# A two-helix minibinder against a Crp/Fnr family regulator

A phenylalanine juts from a short helix of the target, a Crp/Fnr family transcriptional regulator from Olivibacter. Around it lies a long, largely nonpolar surface with charged and polar residues at its edges. The starting design, a 79-residue minibinder, laid two helices across this site. Every structure and outcome here was computed, and none rests on a binding measurement.

Target sequence: MTDLRIPFLLVSTVKPSDDMQFEDFFDILDNKRMLKNDFRQQIRDLLMIRYFEKGDLWQREQNPAMEIPFLHKGTAVGFRPLDGKRQVCNLWEQGEIIICGNNIFGENKDKAIYVQFLEPSSTYVLNTLDIIKLCNRHGDARFMVQYFLAEALKKMEDQNYRLSCLPPEKRLEEVSIRYSNAFGKLSQIEKASFLGISRQTLYNIS

Starting binder: DDDELVLANAEFSRENLDEYVEFVEVWEELIFNLADSKDDDDEEDDEEFEKEYREALKEAREEFERRRKRRRDRDDDDD

The two are predicted to dock like this:
């Protein structure tokens, strides 16, 4: 049970300074679509920044769909507790949206996915209501929503492919490149879990 | 044992992917339907909009669960 304090408004949530331009965020979208200046400005007016220490959980509110984080700096792991261990299902690097559908629509705590920051981290955050208002006014906002959801889906497809179709050595190779910052911060048990292999197998192929 | 761990993680990953597909379809539709329903000159206050969103989210959750049930039923048929 999470407490009901107001953490993102008082301590960990900061309005950015006027000179922040969020170029890392916009660069991701600019590679695919030229964004209009008025959309850029509205994003800059609405974005907030949250800061986390190593080990902090992305705090689950009663309705996590109200806030969508973009990982500006740092890394995170997604996991489900299983028999006293972590069943690791996701890793996030800089430039990714942290979103877990089970947490947004699911109410079964047994299937909840926990998100934990692996190092000091920061996220840009947009409120979902603001996203909806932006989508009413801007085709660029609809593109933004579609793009990040599609990228998260592709990432999940790649993980499924690795576990279904690749031998352990290729899994380790691909994951080490794709998650070059996050993977090394996992314990050996967590690494083995994400790769879908035993710790002994991980030791043998490392 | 190692084979059981590999199979369990592959099944978990596939289940997670399938649920994410349903989530993306349902949640994206929710966002865009709400966006389309707004007039340019609406001055709806934030509390009313949040209530509207929460009501729409409840309906979307029900649709998500219906899609998950249909998918599970299809997967179970082939034994």
């Amino acid at each position: 049970m999470t407490d009901l304090r107001i953490p993102f408004l008082l301590v960990s949530t900061v309005k950015p300074s006027d000179d922040m331009q969020f170029e890392d965020f916009f660069d991701i979208l600019d590679n695919k679509r030229m964004l209009k200046n008025d959309f850029r400005q509205q994003i800059r007016d609405l974005l907030m920044i949250r800061y986390f220490e190593k080990g902090d959980l992305w705090q689950r509110e009663q309705n996590p769909a109200m806030e969508i984080p973009f990982l500006h700096k740092g890394t995170a792991v997604g996991f489900r507790p299983l028999d006293g261990k972590r069943q690791v299902c996701n890793l996030w690097e800089q430039g990714e949206i942290i979103i877990c559908g089970n947490n947004i629509f699911g109410e079964n705590k047994d299937k909840a996915i926990y998100v934990q920051f692996l190092e000091p981290s920061s996220t840009y955050v947009l409120n979902t209501l603001d996203i909806i208002k932006l989508c009413n006014r801007h085709g660029d906002a609809r593109f933004m929503v579609q793009y990040f959801l599609a990228e998260a889906l592709k990432k999940m497809e790649d993980q499924n492919y690795r576990l279904s179709c690749l031998p352990p050595e290729k899994r380790l190779e691909e994951v080490s490149i794709r998650y070059s910052n996050a993977f090394g911060k996992l314990s050996q048990i967590e690494k083995a879990s994400f790769l879908g292999i035993s710790r002994q197998t991980l030791y043998n192929i490392s | 044992d190692d084979d059981e761990l590999v199979l369990a993680n592959a099944e978990f990953s596939r289940e997670n992917l399938d649920e994410y597909v349903e989530f993306v379809e349902v949640w994206e539709e929710l966002i865009f339907n709400l966006a389309d329903s707004k007039d340019d000159d609406d001055e709806e206050d934030d509390e009313e909009f949040e209530k509207e969103y929460r009501e729409a989210l409840k309906e979307a959750r029900e649709e998500f669960e219906r899609r998950r049930k249909r998918r599970r039923d299809r997967d179970d048929d082939d034994d």

That phenylalanine, target F105, met binder F23, V26 and W27 from the first helix and L57, A60, R61 and F64 from the second. Each mutant was made from the incumbent, the best design so far, and compared with it. Substitutions always refer to the binder and came in groups, so their individual roles are inferences.

## Mutant 1

With F23R, F32V, D46E and E50D, computed binding went down sharply. Binder F23 had lain against target I99, G101, I104 and F105, whereas arginine reached only F105. Valine lost the hold of F32 on target C135, R142, V145 and Q146. Both new acids paired with target K133, apparently poor compensation for two aromatic rings.

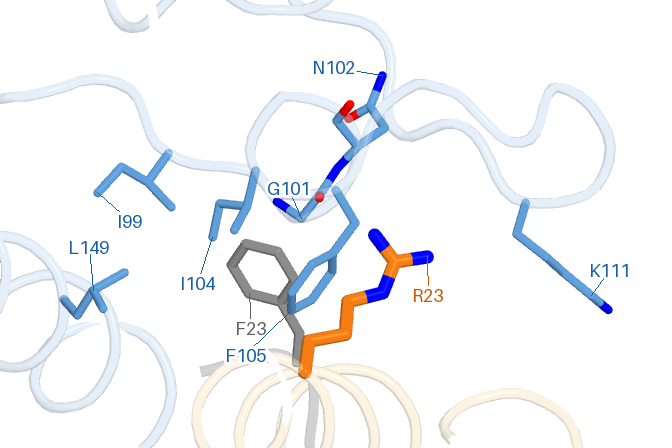
F23R near target I99, G101, I104 and F105, with the old side chain gray, the new one orange and target residues blue. Only one of the repeated predictions is pictured each time, with dashes for its possible hydrogen bonds; the text goes by what most predictions agree on, which may be fewer bonds.

## Mutant 2

N9W, D36Q, K38N and E65Y were expected to hurt. Tryptophan covered target Q87 and S193 but lacked the hydrogen bonds that N9 had made to them. Neutral Q36 gave up a salt bridge to target R142, and N38 only grazed target N136. Y65 found a hydrogen bond to the target's G106 backbone, and the binder shifted position.

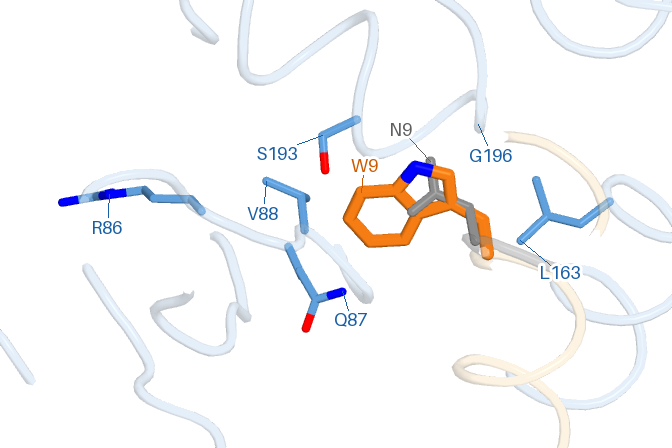
N9W near target Q87, S193 and G196.

## Mutant 3

F23V, W27L, I31V and E50V gave a much lower predicted affinity. Every side chain shrank. V23 no longer reached target I99 or G101, L27 lost target I68 and F105, V31 left target I132, and V50 lost target M66. Staying nonpolar was probably insufficient without the bulk to fill this surface.

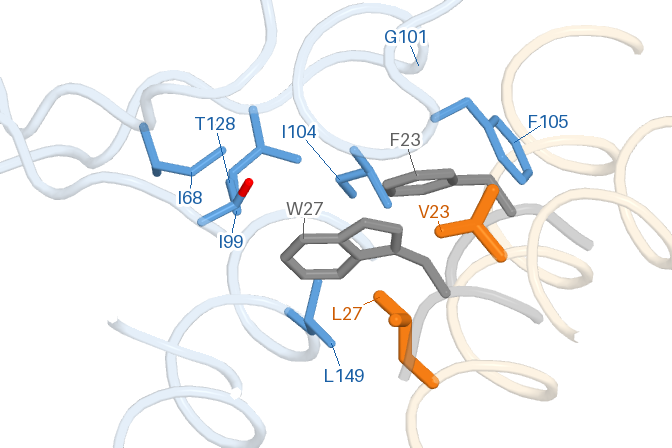
F23V and W27L near target I68, I99, F105 and L149.

## Mutant 4

After F12L, I31R, D36G and L57I, computed binding fell steeply. Leucine kept the contacts of F12 with target R80, Q87 and C89, while I57 moved from target F105 toward L129 and I132. R31 brought a positive charge near target R142 just as G36 removed that residue's acidic partner, a plausibly costly pairing.

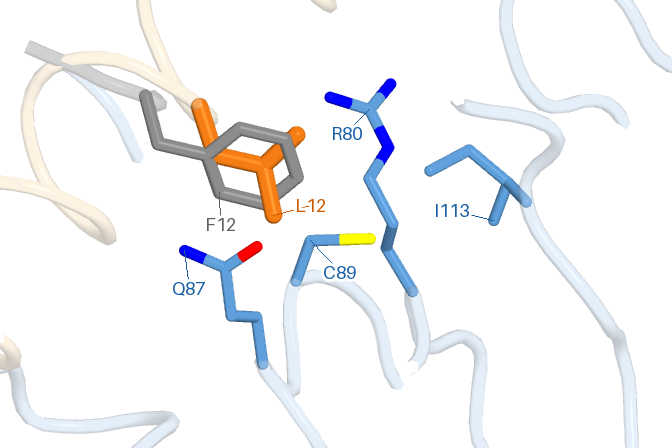
F12L near target R80, Q87 and C89.

## Mutant 5

F12L, L34Y, D36L and R54T were expected to hurt badly. L12 retained its target partners and added I113, Y34 still lay on target I132, and position 54 had no lasting contact either way. The salt bridge to target R142 vanished, and binder F23 slipped off target I99, but these losses explain so large a drop only in part.

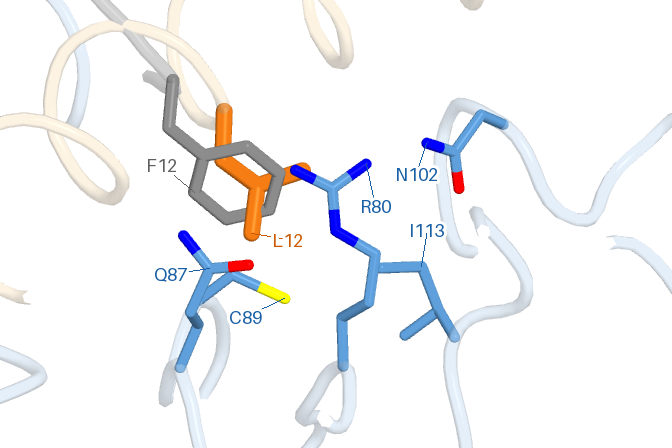
F12L near target R80, Q87, C89 and I113.

## Mutant 6

For F12M, F23Y, A35M and L57G, predicted affinity was far lower. The binder could not be placed reliably, leaving the new contacts unknown. Methionine may have crowded the spot where A35 met target I132, C135 and N136. Glycine removed a side chain from target F105 and may have loosened the second helix.

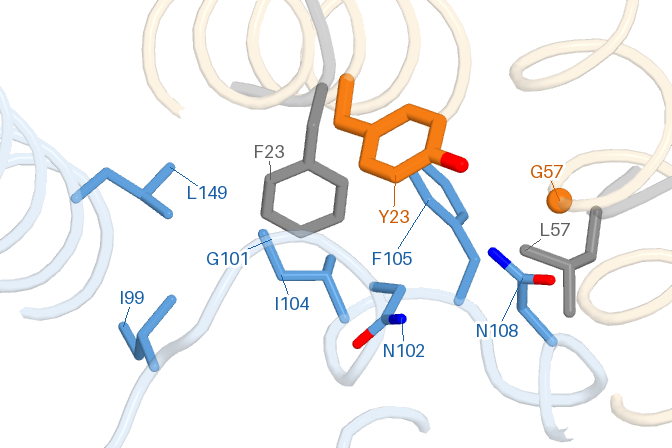
F23Y and L57G near target I99, I104 and F105.

## Mutant 7

A10R, L17A, W27F and K38R raised computed binding, and all four were carried into a new incumbent. Where A10 had hardly reached the target, arginine hydrogen-bonded to its L163 backbone, despite the nearby positive R171. F27 kept the tryptophan's target partners I68, F105 and L149 and added I104, suggesting that a smaller ring suited this patch. A17 retained only target M156, and R38 met target N136 as lysine had.

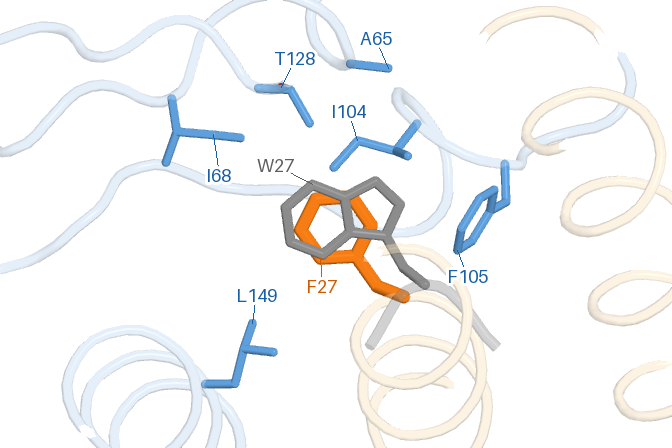
W27F near target I68, I104, F105 and L149.

## Mutant 8

E28M, F32E, Y53S and E65K lowered predicted affinity greatly, and the binder moved. Glutamate abandoned the patch that F32 had covered around target C135 and V145. Serine lost Y53's hydrogen bond to the target's A65 backbone and its packing on M66, T128, L129 and I132. Those losses seemingly outweighed M28 settling on target L149 and K65 pairing with target E107.

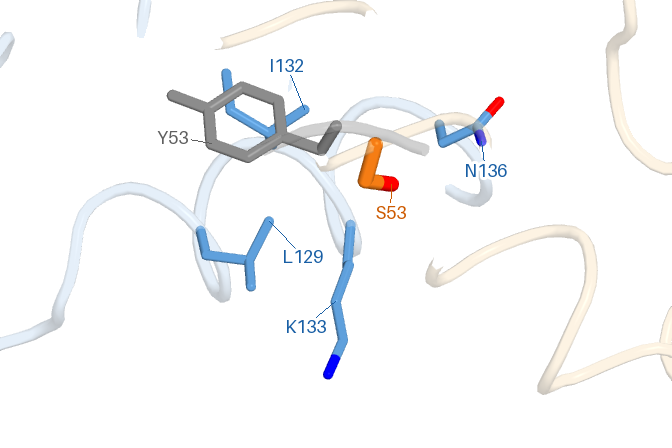
Y53S near target L129, I132 and K133, with the old binder laid onto the new pose.

## Mutant 9

E19R, Y20E, V24I and R61V were expected to help, and this mutant became the incumbent. Reversing the charge at position 19 created salt bridges to target E107 and D110. E20 hydrogen-bonded to the target's G101 backbone and kept M156, while the larger I24 took over target A152 and L153, formerly covered by Y20. V61 lost a backbone hydrogen bond to target I104 but stayed on F105.

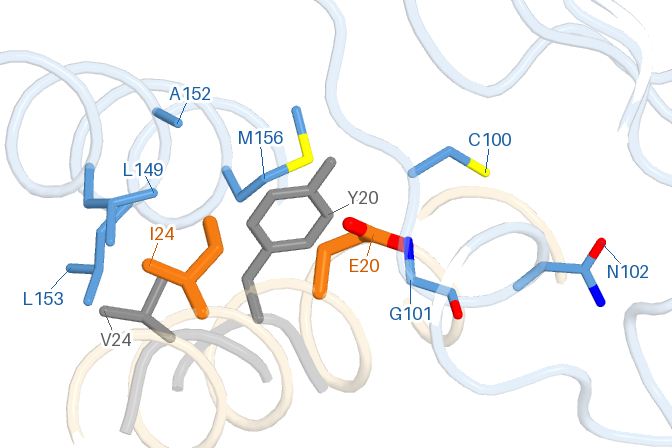
Y20E and V24I near target G101, A152, L153 and M156.

## Mutant 10

Computed binding went down with F12M, E20S, F23M and D42E. Of the target residues around F12, methionine kept only Q87. The short S20 lost target C100 and the hydrogen bond to G101. M23 preserved most of the ring's contacts and E42 stayed clear of the target, making positions 12 and 20 the likelier causes.

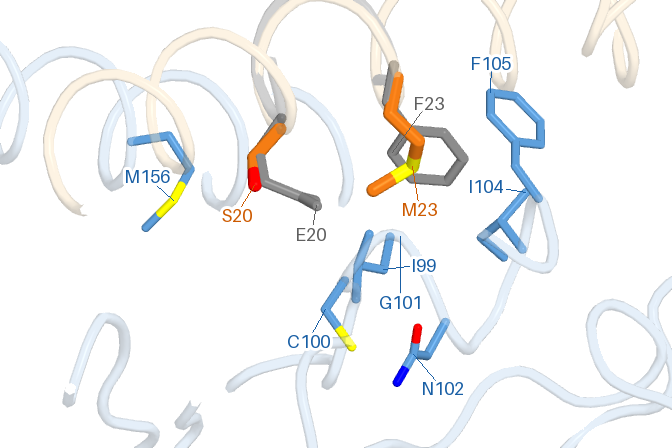
F23M and E20S near target I99, C100, G101 and F105.

## Mutant 11

F12L, I31N, E50V and E65S sent predicted affinity far lower. No dependable binding arrangement emerged, so any explanation is tentative. Asparagine put a polar group where I31 had met the target's nonpolar I132 and V145, and valine shortened a side chain that had reached target M66 and L129.

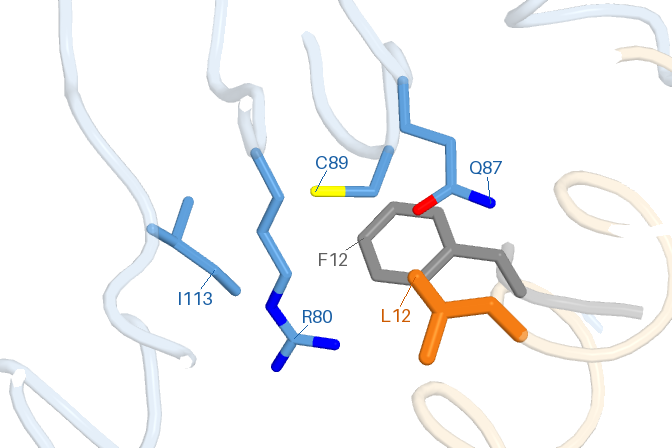
F12L near target R80, Q87, C89 and I113.

## Mutant 12

V6Q, V21Y, F23Q and Y53M were expected to hurt severely. The binder shifted, with Q6 leaving target I197 and Y21 remaining on target L153 and M156. Q23 hydrogen-bonded to the target backbone at G101, N103 and I104 but lost I99, while M53 lost the bond to target A65. New polar contacts apparently could not replace the two rings.

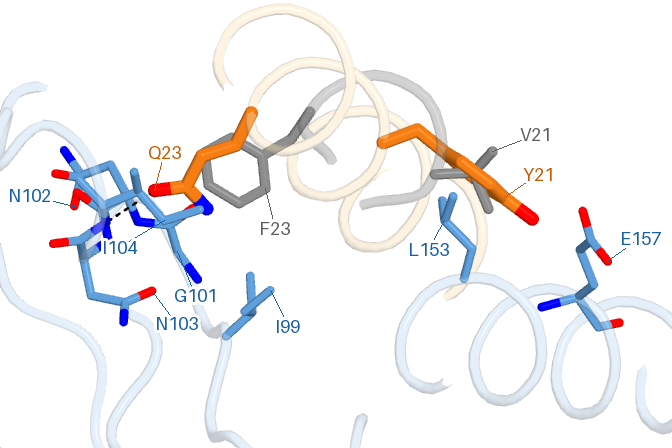
F23Q and V21Y near target G101, N103, I104 and L153.

## Mutant 13

With V6T, L34F, D42E and Y53I, predicted affinity was lower. T6 kept target I197, F34 kept target I132, and E42 remained unengaged. Isoleucine held target M66 and I132 but lost T128 and L129 and had no hydroxyl to offer the A65 backbone, again suggesting that tyrosine supplied both reach and a polar tip.

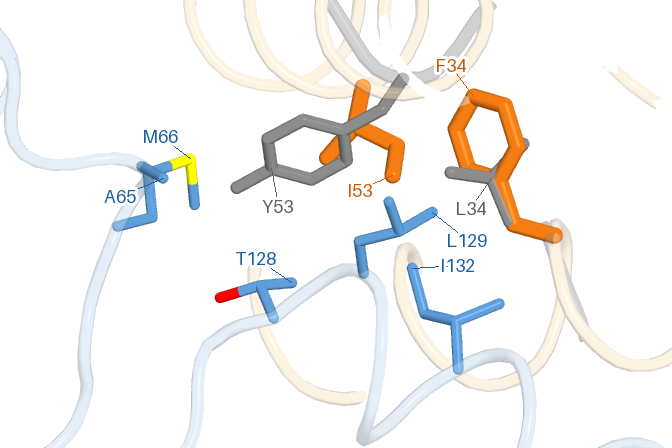
Y53I and L34F near target A65, M66, L129 and I132.

## Mutant 14

V6E, S13A, V21I and D42H left computed binding about level, and the incumbent stayed. E6 added a hydrogen bond to target T201, A13 met target L163, I21 matched valine's contacts, and H42 made none. Losses elsewhere, including binder R19's salt bridge to target E107, may have offset the gains.

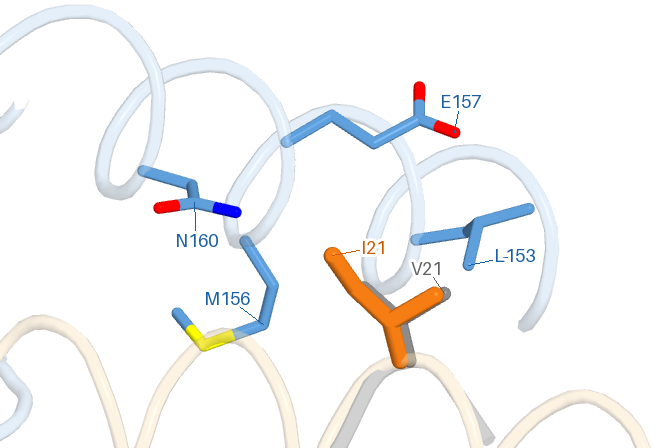
V21I near target L153, M156 and E157.

## Mutant 15

R14Q, A17E, E20D and E44K drove computed binding down sharply. Q14 lost target L163, and E17 scarcely engaged the target surface around M156 and N160, where alanine had fitted closely. D20 kept the hydrogen bond to target G101 but lost C100, and K44 lay off the interface. Weaker packing along this target helix was a plausible cause.

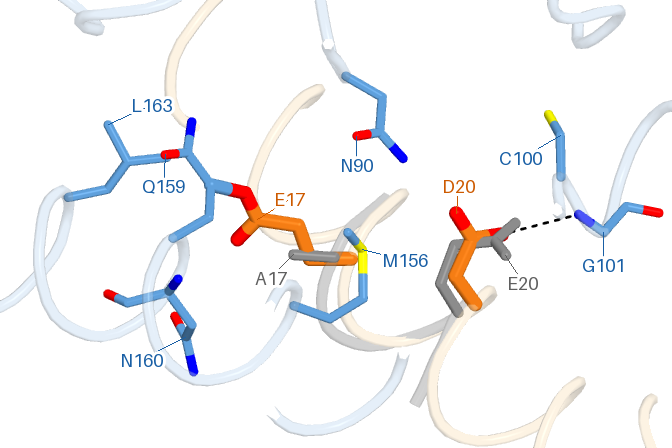
E20D and A17E near target C100, G101, M156 and N160.

## Mutant 16

Predicted affinity was much lower for N9Y, E20D, A35Y and D36E. The binder's placement was too uncertain to read contacts. Tyrosines may have crowded the places where N9 bonded to target Q87 and A35 sat against target C135. The two acids kept their charge but changed their reach.

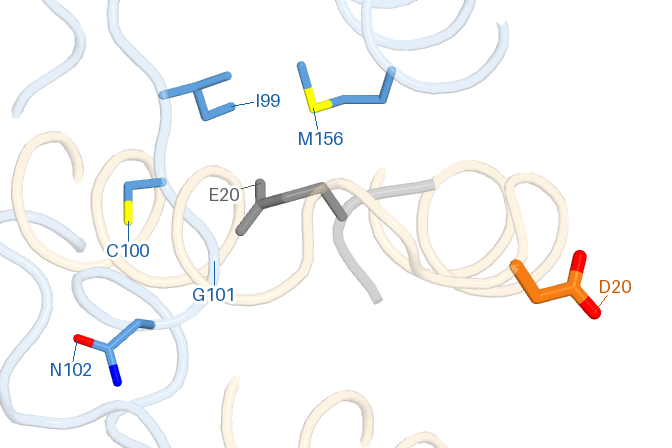
E20D near target C100, G101 and M156, with the mutant laid onto the earlier design's pose.

## The resulting design

Mutant 9 was the best overall, with a confidently modelled interface and higher predicted affinity than the start. It carried A10R, L17A, E19R, Y20E, V24I, W27F, K38R and R61V.

Final binder: DDDELVLANREFSRENADREVEFIEVFEELIFNLADSRDDDDEEDDEEFEKEYREALKEAVEEFERRRKRRRDRDDDDD

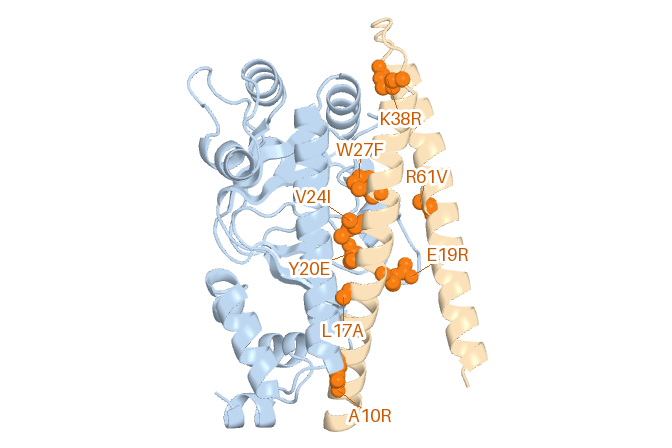
The whole final complex, with the target pale blue, the binder pale orange and side chains that differ from the start as orange spheres.

## What the target wants

The predictions favored a large nonpolar core: binder F23 and F27 around target I104 and F105, I24 on L149 and L153, I31 on I132, and F32 beside V145. Binder F12 covered target R80 and C89, while Y53 combined packing with a hydrogen bond to the target's A65 backbone. Alanine suited the close approaches at binder positions 17 and 35.

Around that core they favored matched polar groups: binder R19 for target E107 and D110, D36 for R142, N9 for Q87, and R10 and E20 for the backbone at L163 and G101.

Although no substitution was tested alone, the predictions argued against replacing F12, F23, F32 or Y53, shrinking or polarizing I31, adding bulk at 9 or 35, shortening E20, and removing the acid at 36.